Biochemist: The target is a transcriptional repressor, an SmtB homolog from Eubacteriales: MAVSKSEKSENISAKDENEFCNCNVIHEDVVNYVRERMLEQMQFEKLSMFFKAISDETRIKILYSLSRSKMCVCDLAALLGMTASAISHQLRVLRQAELVRSEKQGKVVYYMLSDNHVNTVFSNALEHIME

The starting nanobody, numbered sequentially, is: QVQLVESGGGLVQAGGSLRLSCAASGSDVVILAMGWYRQAPGKQRDFLAVISFFGGTDYADSVKGRFTISRDNAKNTAYLQMNSLKVEDTAVYYCAAQDLADDDVDYWGQGTQVTVSS

Folding the sequences together gives this model.
């Protein structure tokens, strides 16, 4: 009775793996081109915080609603089926992230997107997921 | 998971200055905003100042022009420069931080005593 190890399959696998591993050669000219165009570290951190502040389903719903019209807390709460307290909490987060701003008009405080750049980022992201 | 450590409190004469520090620590913390509050005995906790990661600030009217909030994002540290201190500024000063990572729950330090003598 011959008890032989599967040396044939192991040898084939090792050879194939070595060929795939060799695909990871560093292309120095591309790396240097990109390095010369890197953002500063603080800019990467701000961009990361910006997207983290957006990446919540409730905050996305609020941002979309405000892209269509300025709204007060009570109207947002009614629209989204949430308490005014919960909406106010989310608006505080969005304001601290500089995604929304507010204006008092008479006795009502209205919220709106802070500027058109926020709207453009949202619109581009929405277009992307609809492709 | 966020721990806040205040420092810089103490005794100071009226007209003097103090600088409070609040260092935030914790694994993978995402501190959107840091702020300062104070509470005198038997009184409500009063908002003083807040600063966002992006540098935007807001102040209570009672301290505008005398107090300045700043932050060092690399150190996760906020500072409150308090100038022209008055006896009525005597209170326990609390640091607060808003974290995005987990329900956006505010975190509070244990407080530091500031006493302004005439």
């Amino acid at each position: 009775m011959a008890v032989s190890k599967s040396e044939k399959s192991e040898n084939i696998s090792a050879k194939d793996e070595n060929e795939f591993c060799n695909c990871n050669v560093i292309h120095e000219d591309v790396v240097n081109y990109v390095r010369e165009r890197m953002l500063e570290q603080m800019q990467f951190e701000k961009l990361s915080m910006f997207f983290k502040a957006i990446s919540d389903e409730t905050r996305i719903k609020i941002l979309y609603s405000l892209s269509r019209s300025k709204m007060c807390v009570c109207d947002l709460a009614a629209l989204l089926g949430m308490t005014a307290s919960a909406i106010s909490h989310q608006l505080r987060v969005l304001r601290q992230a500089e995604l929304v701003r507010s204006e008092k008009q008479g006795k009502v405080v209205y919220y709106m997107l802070s500027d058109n750049h926020v709207n453009t980022v949202f619109s581009n992201a929405l277009e992307h997921i609809m492709e | 998971q966020v721990q806040l450590v205040e420092s810089g409190g103490g005794l100071v004469q009226a007209g003097g200055s103090l600088r409070l520090s609040c260092a935030a620590s914790g694994s993978d913390v995402v501190i959107l905003a840091m702020g300062w509050y104070r509470q005198a005995p038997g009184k409500q906790r009063d908002f003083l100042a807040v600063i966002s990661f992006f540098g935007g600030t807001d102040y209570a009217d009672s301290v505008k022009g005398r107090f300045t909030i700043s932050r060092d994002n690399a150190k996760n540290t906020a500072y409150l420069q308090m100038n022209s201190l008055k006896v009525e500024d005597t209170a326990v000063y609390y640091c607060a931080a808003q974290d995005l990572a987990d329900d956006d729950v505010d975190y509070w330090g244990q407080g530091t005593q500031v006493t302004v003598s005439s």

Structural biologist: All structures and binding outcomes here are computed, with no experiment behind them.

Biochemist: The first step combines Val30→Ile in CDR1 and Phe53→Asp in CDR2. Does binding go up, go down or stay flat?

Structural biologist: Sharply down in the prediction, with no reliable pose. Originally, Val30 lies against target Met49 and Lys52, and Phe53 against target Glu45, Lys46 and Met49. Replacing that ring with a carboxylate near Glu45 looks costly, though the mutations aren't separated.

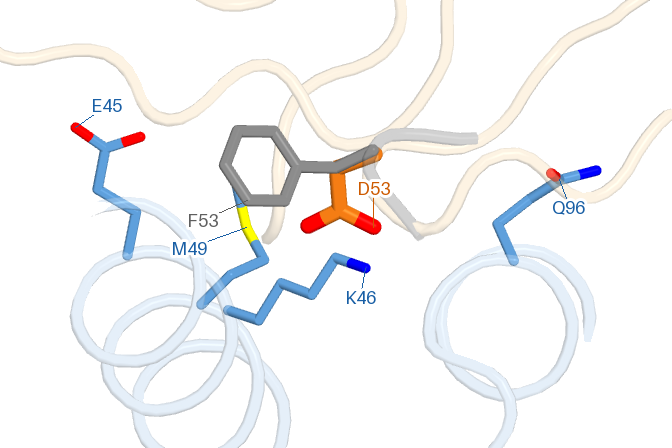
Phe53→Asp overlaid on the earlier pose near target Glu45, Lys46 and Met49, with old side chains gray, new ones orange and target residues blue. The close-ups each come from a single predicted structure, whose polar contacts are dashed; the text counts only contacts that most of the models share.

Biochemist: Would Gly56→Asp, with Gln98→Asp and Asp103→Lys in CDR3, bind better or worse?

Structural biologist: Much worse, with no dependable pose predicted. The original residues only graze the target: Gly56 at Glu98, Gln98 at Arg92, Val93 and Gln96, and Asp103 at His89. Repulsion between the new Asp56 and target Glu98 is one possible cause.

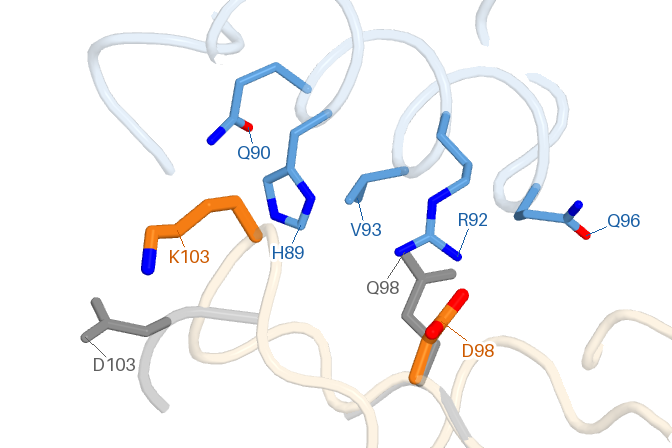
Asp103→Lys and Gln98→Asp overlaid on the earlier pose near target His89, Arg92 and Gln96.

Biochemist: How would Phe53→Pro and Asp106→Lys change engagement?

Structural biologist: Predicted engagement weakens greatly, leaving no trustworthy pose. Proline removes the aromatic ring and constrains CDR2, while lysine puts a positive charge where Asp106 forms a salt bridge with target Arg92. Either could be responsible.

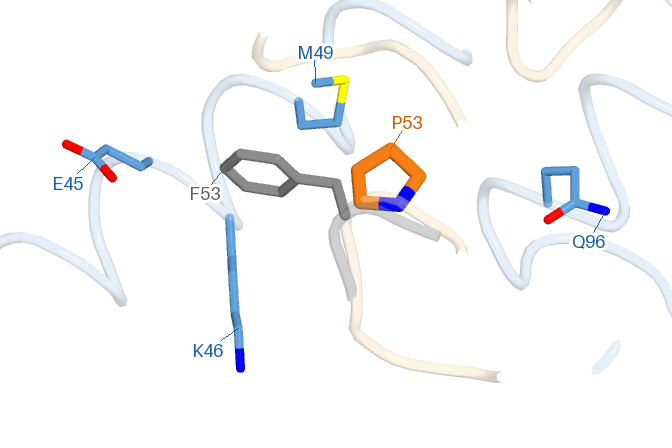
Phe53→Pro overlaid on the earlier pose near target Glu45, Lys46 and Met49.

Biochemist: Up, down or flat for Gln98→Leu and Val105→Asp?

Structural biologist: Up, as predicted binding goes, so this becomes the working design. Where glutamine only brushes the surface, Leu98 rests against target Val93 and Gln96, plausibly burying nonpolar area. Binder position 105 makes no lasting contact either way, so leucine is the likelier contributor.

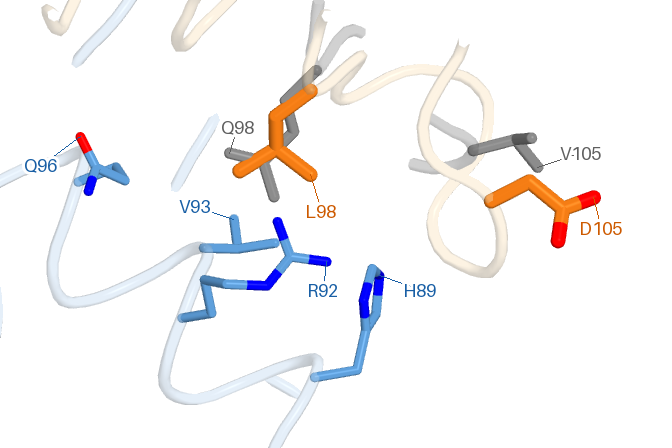
Gln98→Leu and Val105→Asp with target Arg92, Val93 and Gln96.

Biochemist: Is Ile31→Phe with Ser52→Thr better or worse than that?

Structural biologist: Far worse in the model, which finds no convincing pose. Ile31 only skims target Met49, and Ser52 skims target Gln96 and Glu98. Such light contacts don't explain the loss, though extra bulk might disturb the loops.

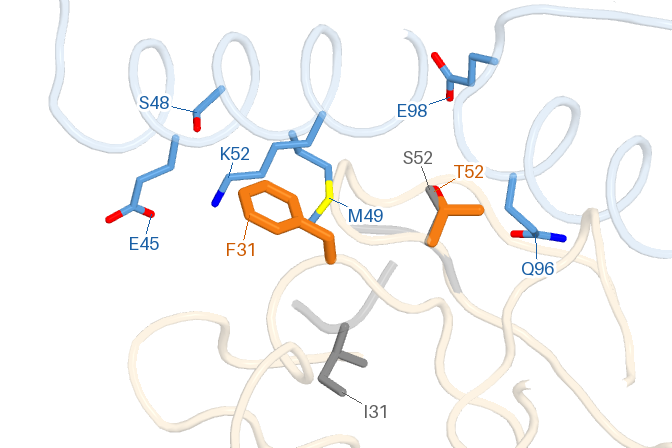
Ile31→Phe and Ser52→Thr overlaid on the earlier pose near target Met49, Gln96 and Glu98.

Biochemist: What does Ser52→Thr with Phe54→Val do to engagement?

Structural biologist: It weakens greatly in the prediction, again without a reliable pose. Phe54 nestles among target Lys46, Met49, Phe50, Ala97 and Glu98, a space valine probably cannot fill. But threonine appears in both this step and the previous one, and may share the blame.

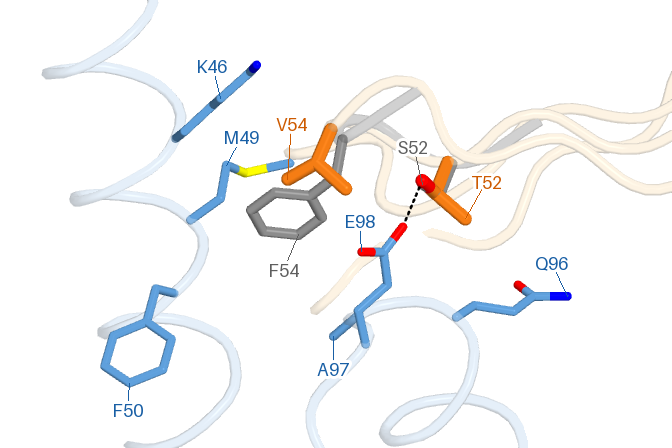
Phe54→Val and Ser52→Thr with target Met49, Phe50, Ala97 and Glu98.

Biochemist: Which way does binding move with Phe53→Trp, Gly56→Arg and Leu100→Val?

Structural biologist: Down, by prediction, despite new contacts. Trp53 keeps phenylalanine's partners, and Arg56 forms a salt bridge with target Glu98. Val100 retains leucine's contacts with target Lys52 and Ala53, adding Met49 and a backbone hydrogen bond to Arg59. Binder Asp103 also gains a hydrogen bond to target Gln90. However, Phe54 loses target Phe50, and that packing may matter more than the additions.

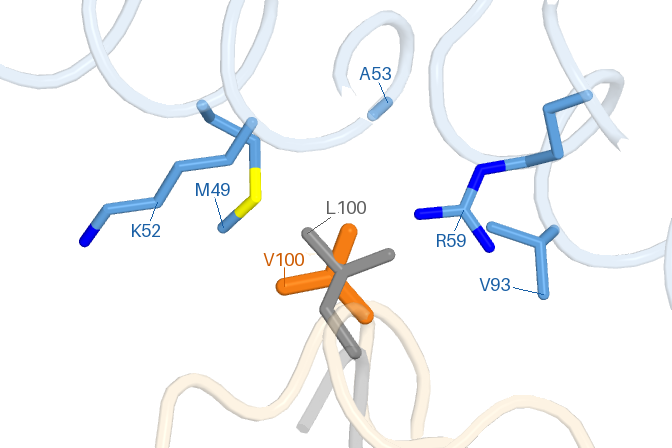
Leu100→Val with target Met49, Lys52, Ala53 and Arg59.

Biochemist: Suppose I'm considering ordering Val30→Asp, Gly56→Ser and Asp104→Glu together. Better or worse?

Structural biologist: Better in the prediction, and all three carry forward. Valine at this stage packs only against target Met49, while Asp30 keeps that and adds packing and a salt bridge with target Lys52. Ser56 hydrogen-bonds to target Glu98, which glycine merely grazes. Binder position 104 stays in light contact with target His89. Either new polar interaction could help.

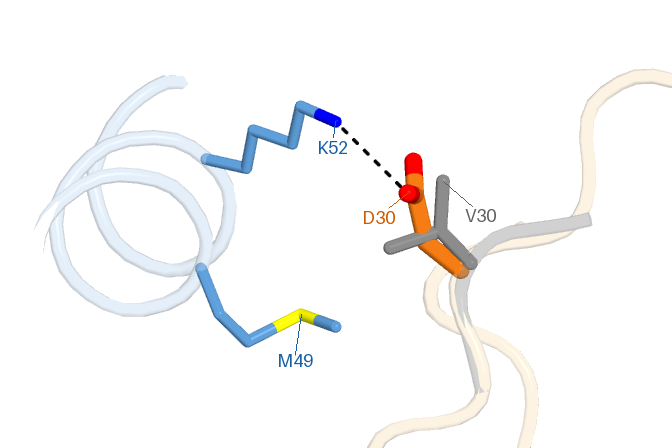
Val30→Asp with target Met49 and Lys52.

Biochemist: How do Leu98→Gln, Glu104→Asp and Asp106→Glu affect engagement?

Structural biologist: They weaken it in the model. Gln98 trades leucine's packing on target Val93 and Gln96 for glancing contacts, and Glu106 loses the salt bridge to target Arg92, suggesting that length matters as well as charge. Asp104 still just brushes target His89.

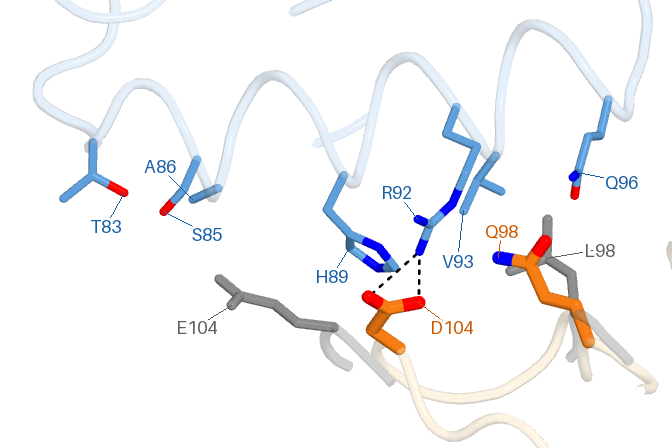
Leu98→Gln and Glu104→Asp with target His89, Val93 and Gln96.

Biochemist: Does binding rise, fall or hold with Ser52→Asn and Asp102→Ser?

Structural biologist: It is predicted to rise, and both join the working design. Asn52's amide turns serine's light contacts into hydrogen bonds with target Glu98 and the backbone of target Gln96. Ser102 removes a negative charge near the target's Asp56 and gains a backbone hydrogen bond to target His89. Either could contribute, and together they apparently outweigh Leu100 losing a contact with target Met49.

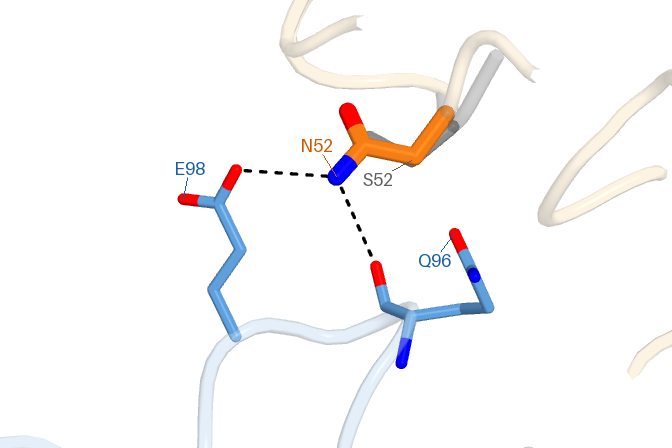
Ser52→Asn with target Gln96 and Glu98.

Biochemist: Would Leu32→Asn with Phe54→Arg be a better or worse binder?

Structural biologist: Far worse by prediction, with no credible pose. Leu32 sits against target Met49, Val93, Gln96 and Ala97, sharing Met49 and Ala97 with Phe54. Polar replacements probably suit this largely hydrophobic patch poorly.

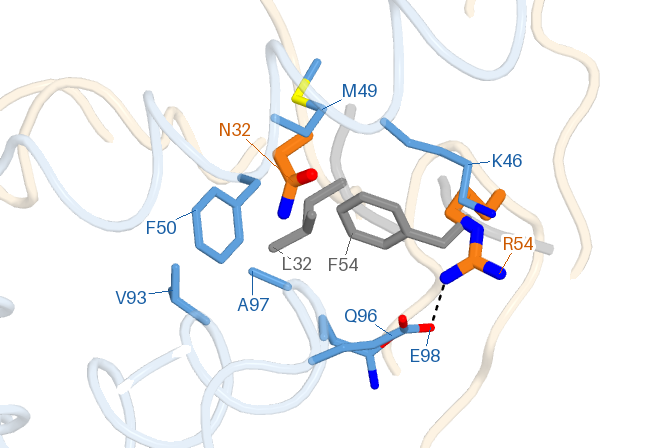
Phe54→Arg and Leu32→Asn with target Met49, Phe50, Val93 and Ala97.

Biochemist: And how does engagement respond to Leu32→Phe with Asp103→Ser?

Structural biologist: The modelled engagement weakens greatly. Phe32 keeps target Met49 and Ala97 and gains Ala53, but loses Val93 and Gln96, while binder Phe54 slips off target Met49. Ser103, like aspartate, touches the target only lightly, at His89 and now Gln90. I infer that binder position 32 needs the right shape as well as hydrophobicity.

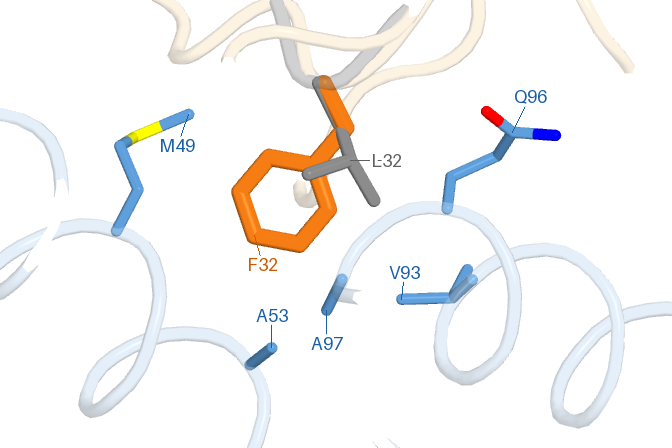
Leu32→Phe with target Met49, Ala53, Val93, Gln96 and Ala97.

Biochemist: Up, down or flat for Ala101→Asn and Glu104→Asp?

Structural biologist: About flat in the prediction, so the working design stays. Neither residue at binder position 101 makes a persistent contact. Glu104 by now has a backbone hydrogen bond to target His89, and Asp104 keeps it, as one might expect for a backbone interaction.

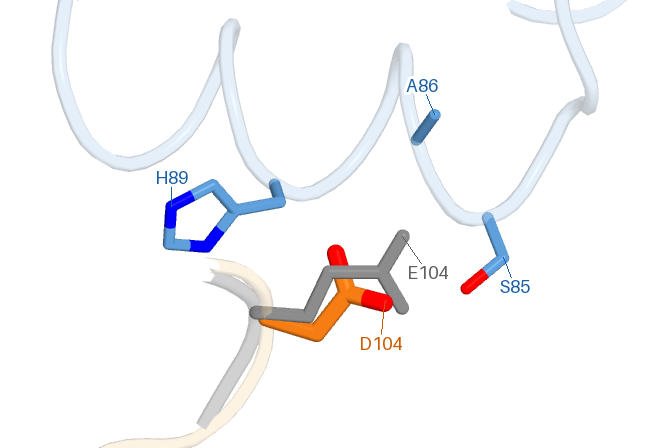
Glu104→Asp with target Ser85, Ala86 and His89.

Biochemist: Take a variant with Leu32→Glu, Ser56→Asp and Asp103→Glu. Does it hold the target more or less tightly than the working design?

Structural biologist: Much less tightly in the model, and no dependable pose emerges. Glu32 would put a charge into leucine's hydrophobic site, and binder Asp56 would replace a hydrogen-bond donor to target Glu98 with a like charge. Both seem likelier causes than changing Asp103, which only grazes target His89.

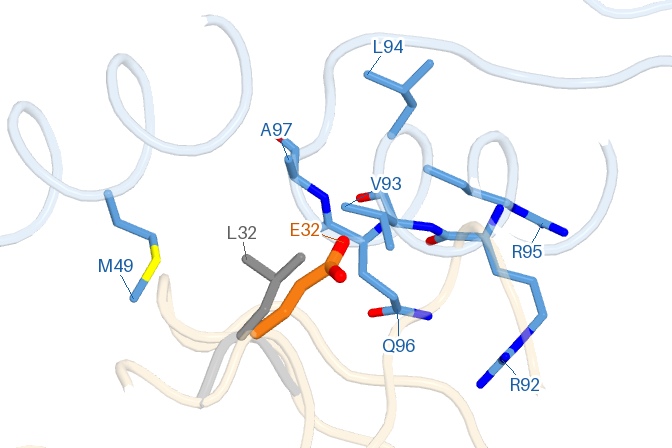
Leu32→Glu overlaid on the earlier pose near target Met49, Val93, Gln96 and Ala97.

Biochemist: What happens to engagement with Asp30→Thr, Ala101→Asp and Glu104→Asp?

Structural biologist: Predicted engagement is roughly unchanged, and none carries forward. Thr30 keeps target Met49 but loses Lys52 and the salt bridge. Asp101 makes no steady contact, and Asp104 loses the backbone hydrogen bond to target His89. Those two interactions appear dispensable, at least in this combination.

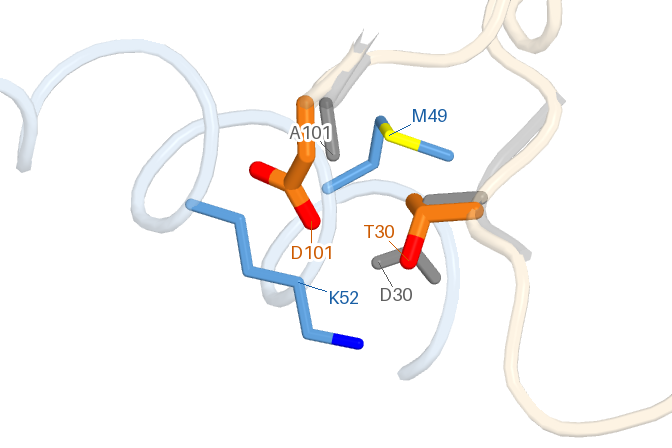
Asp30→Thr and Ala101→Asp with target Met49 and Lys52.

Biochemist: Which way does binding go with Asn52→Asp and Leu100→Gln?

Structural biologist: Steeply down in the prediction, with no reliable pose. Aspartate cannot donate Asn52's hydrogen bonds and would face negatively charged target Glu98. Glutamine makes Leu100's contact with target Lys52 and Ala53 more polar. Their effects can't be separated.

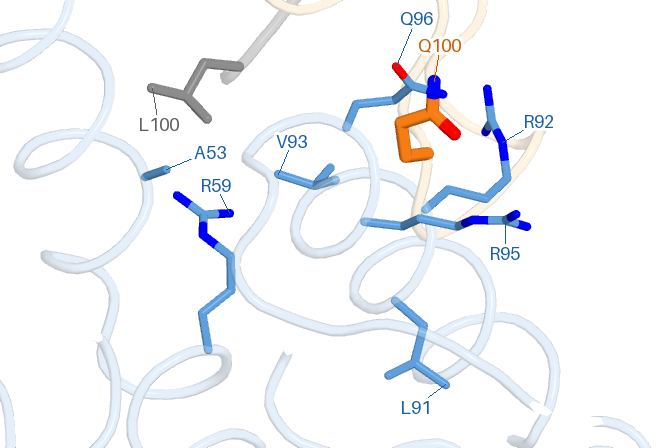
Leu100→Gln overlaid on the earlier pose near target Ala53, Arg59 and Val93.

Biochemist: Which design is best overall?

Structural biologist: The one carrying Val30→Asp, Ser52→Asn, Gly56→Ser, Gln98→Leu, Asp102→Ser, Asp104→Glu and Val105→Asp. It is predicted to bind far better than the start, with moderate confidence in the interface: QVQLVESGGGLVQAGGSLRLSCAASGSDVDILAMGWYRQAPGKQRDFLAVINFFGSTDYADSVKGRFTISRDNAKNTAYLQMNSLKVEDTAVYYCAALDLASDEDDYWGQGTQVTVSS

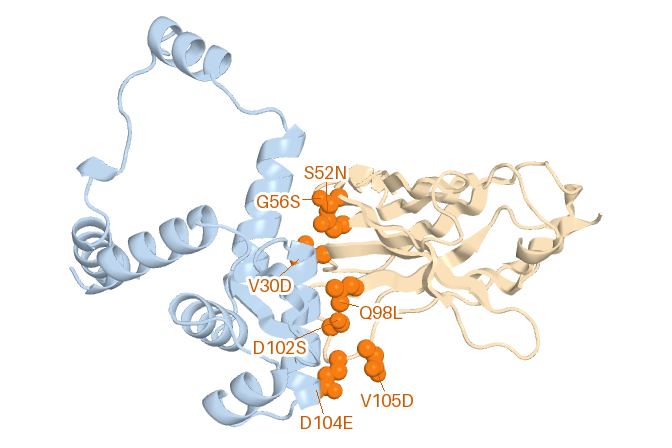
The final complex, with the target pale blue, the binder pale orange and side chains that differ from the start as orange spheres.

Biochemist: So what does this target want from a binder?

Structural biologist: The predictions favor well-fitted hydrophobic side chains against the target helices bearing Met49, Phe50, Ala53, Val93 and Ala97. The binder supplies Leu32, Phe53, Phe54, Leu98 and Leu100, with Ala33 against target Gln96.

Around that core, they favor neutral hydrogen-bond donors, Asn52 and Ser56, facing target Glu98, the short acid Asp106 facing target Arg92, and uncharged Ser102 near target Asp56 and His89. Binder positions 30, 101 and 104 look more forgiving.

They disfavor polar or resized core residues, threonine at binder position 52, and acids facing target Glu98. Because the mutations come in groups, these individual preferences remain inferences.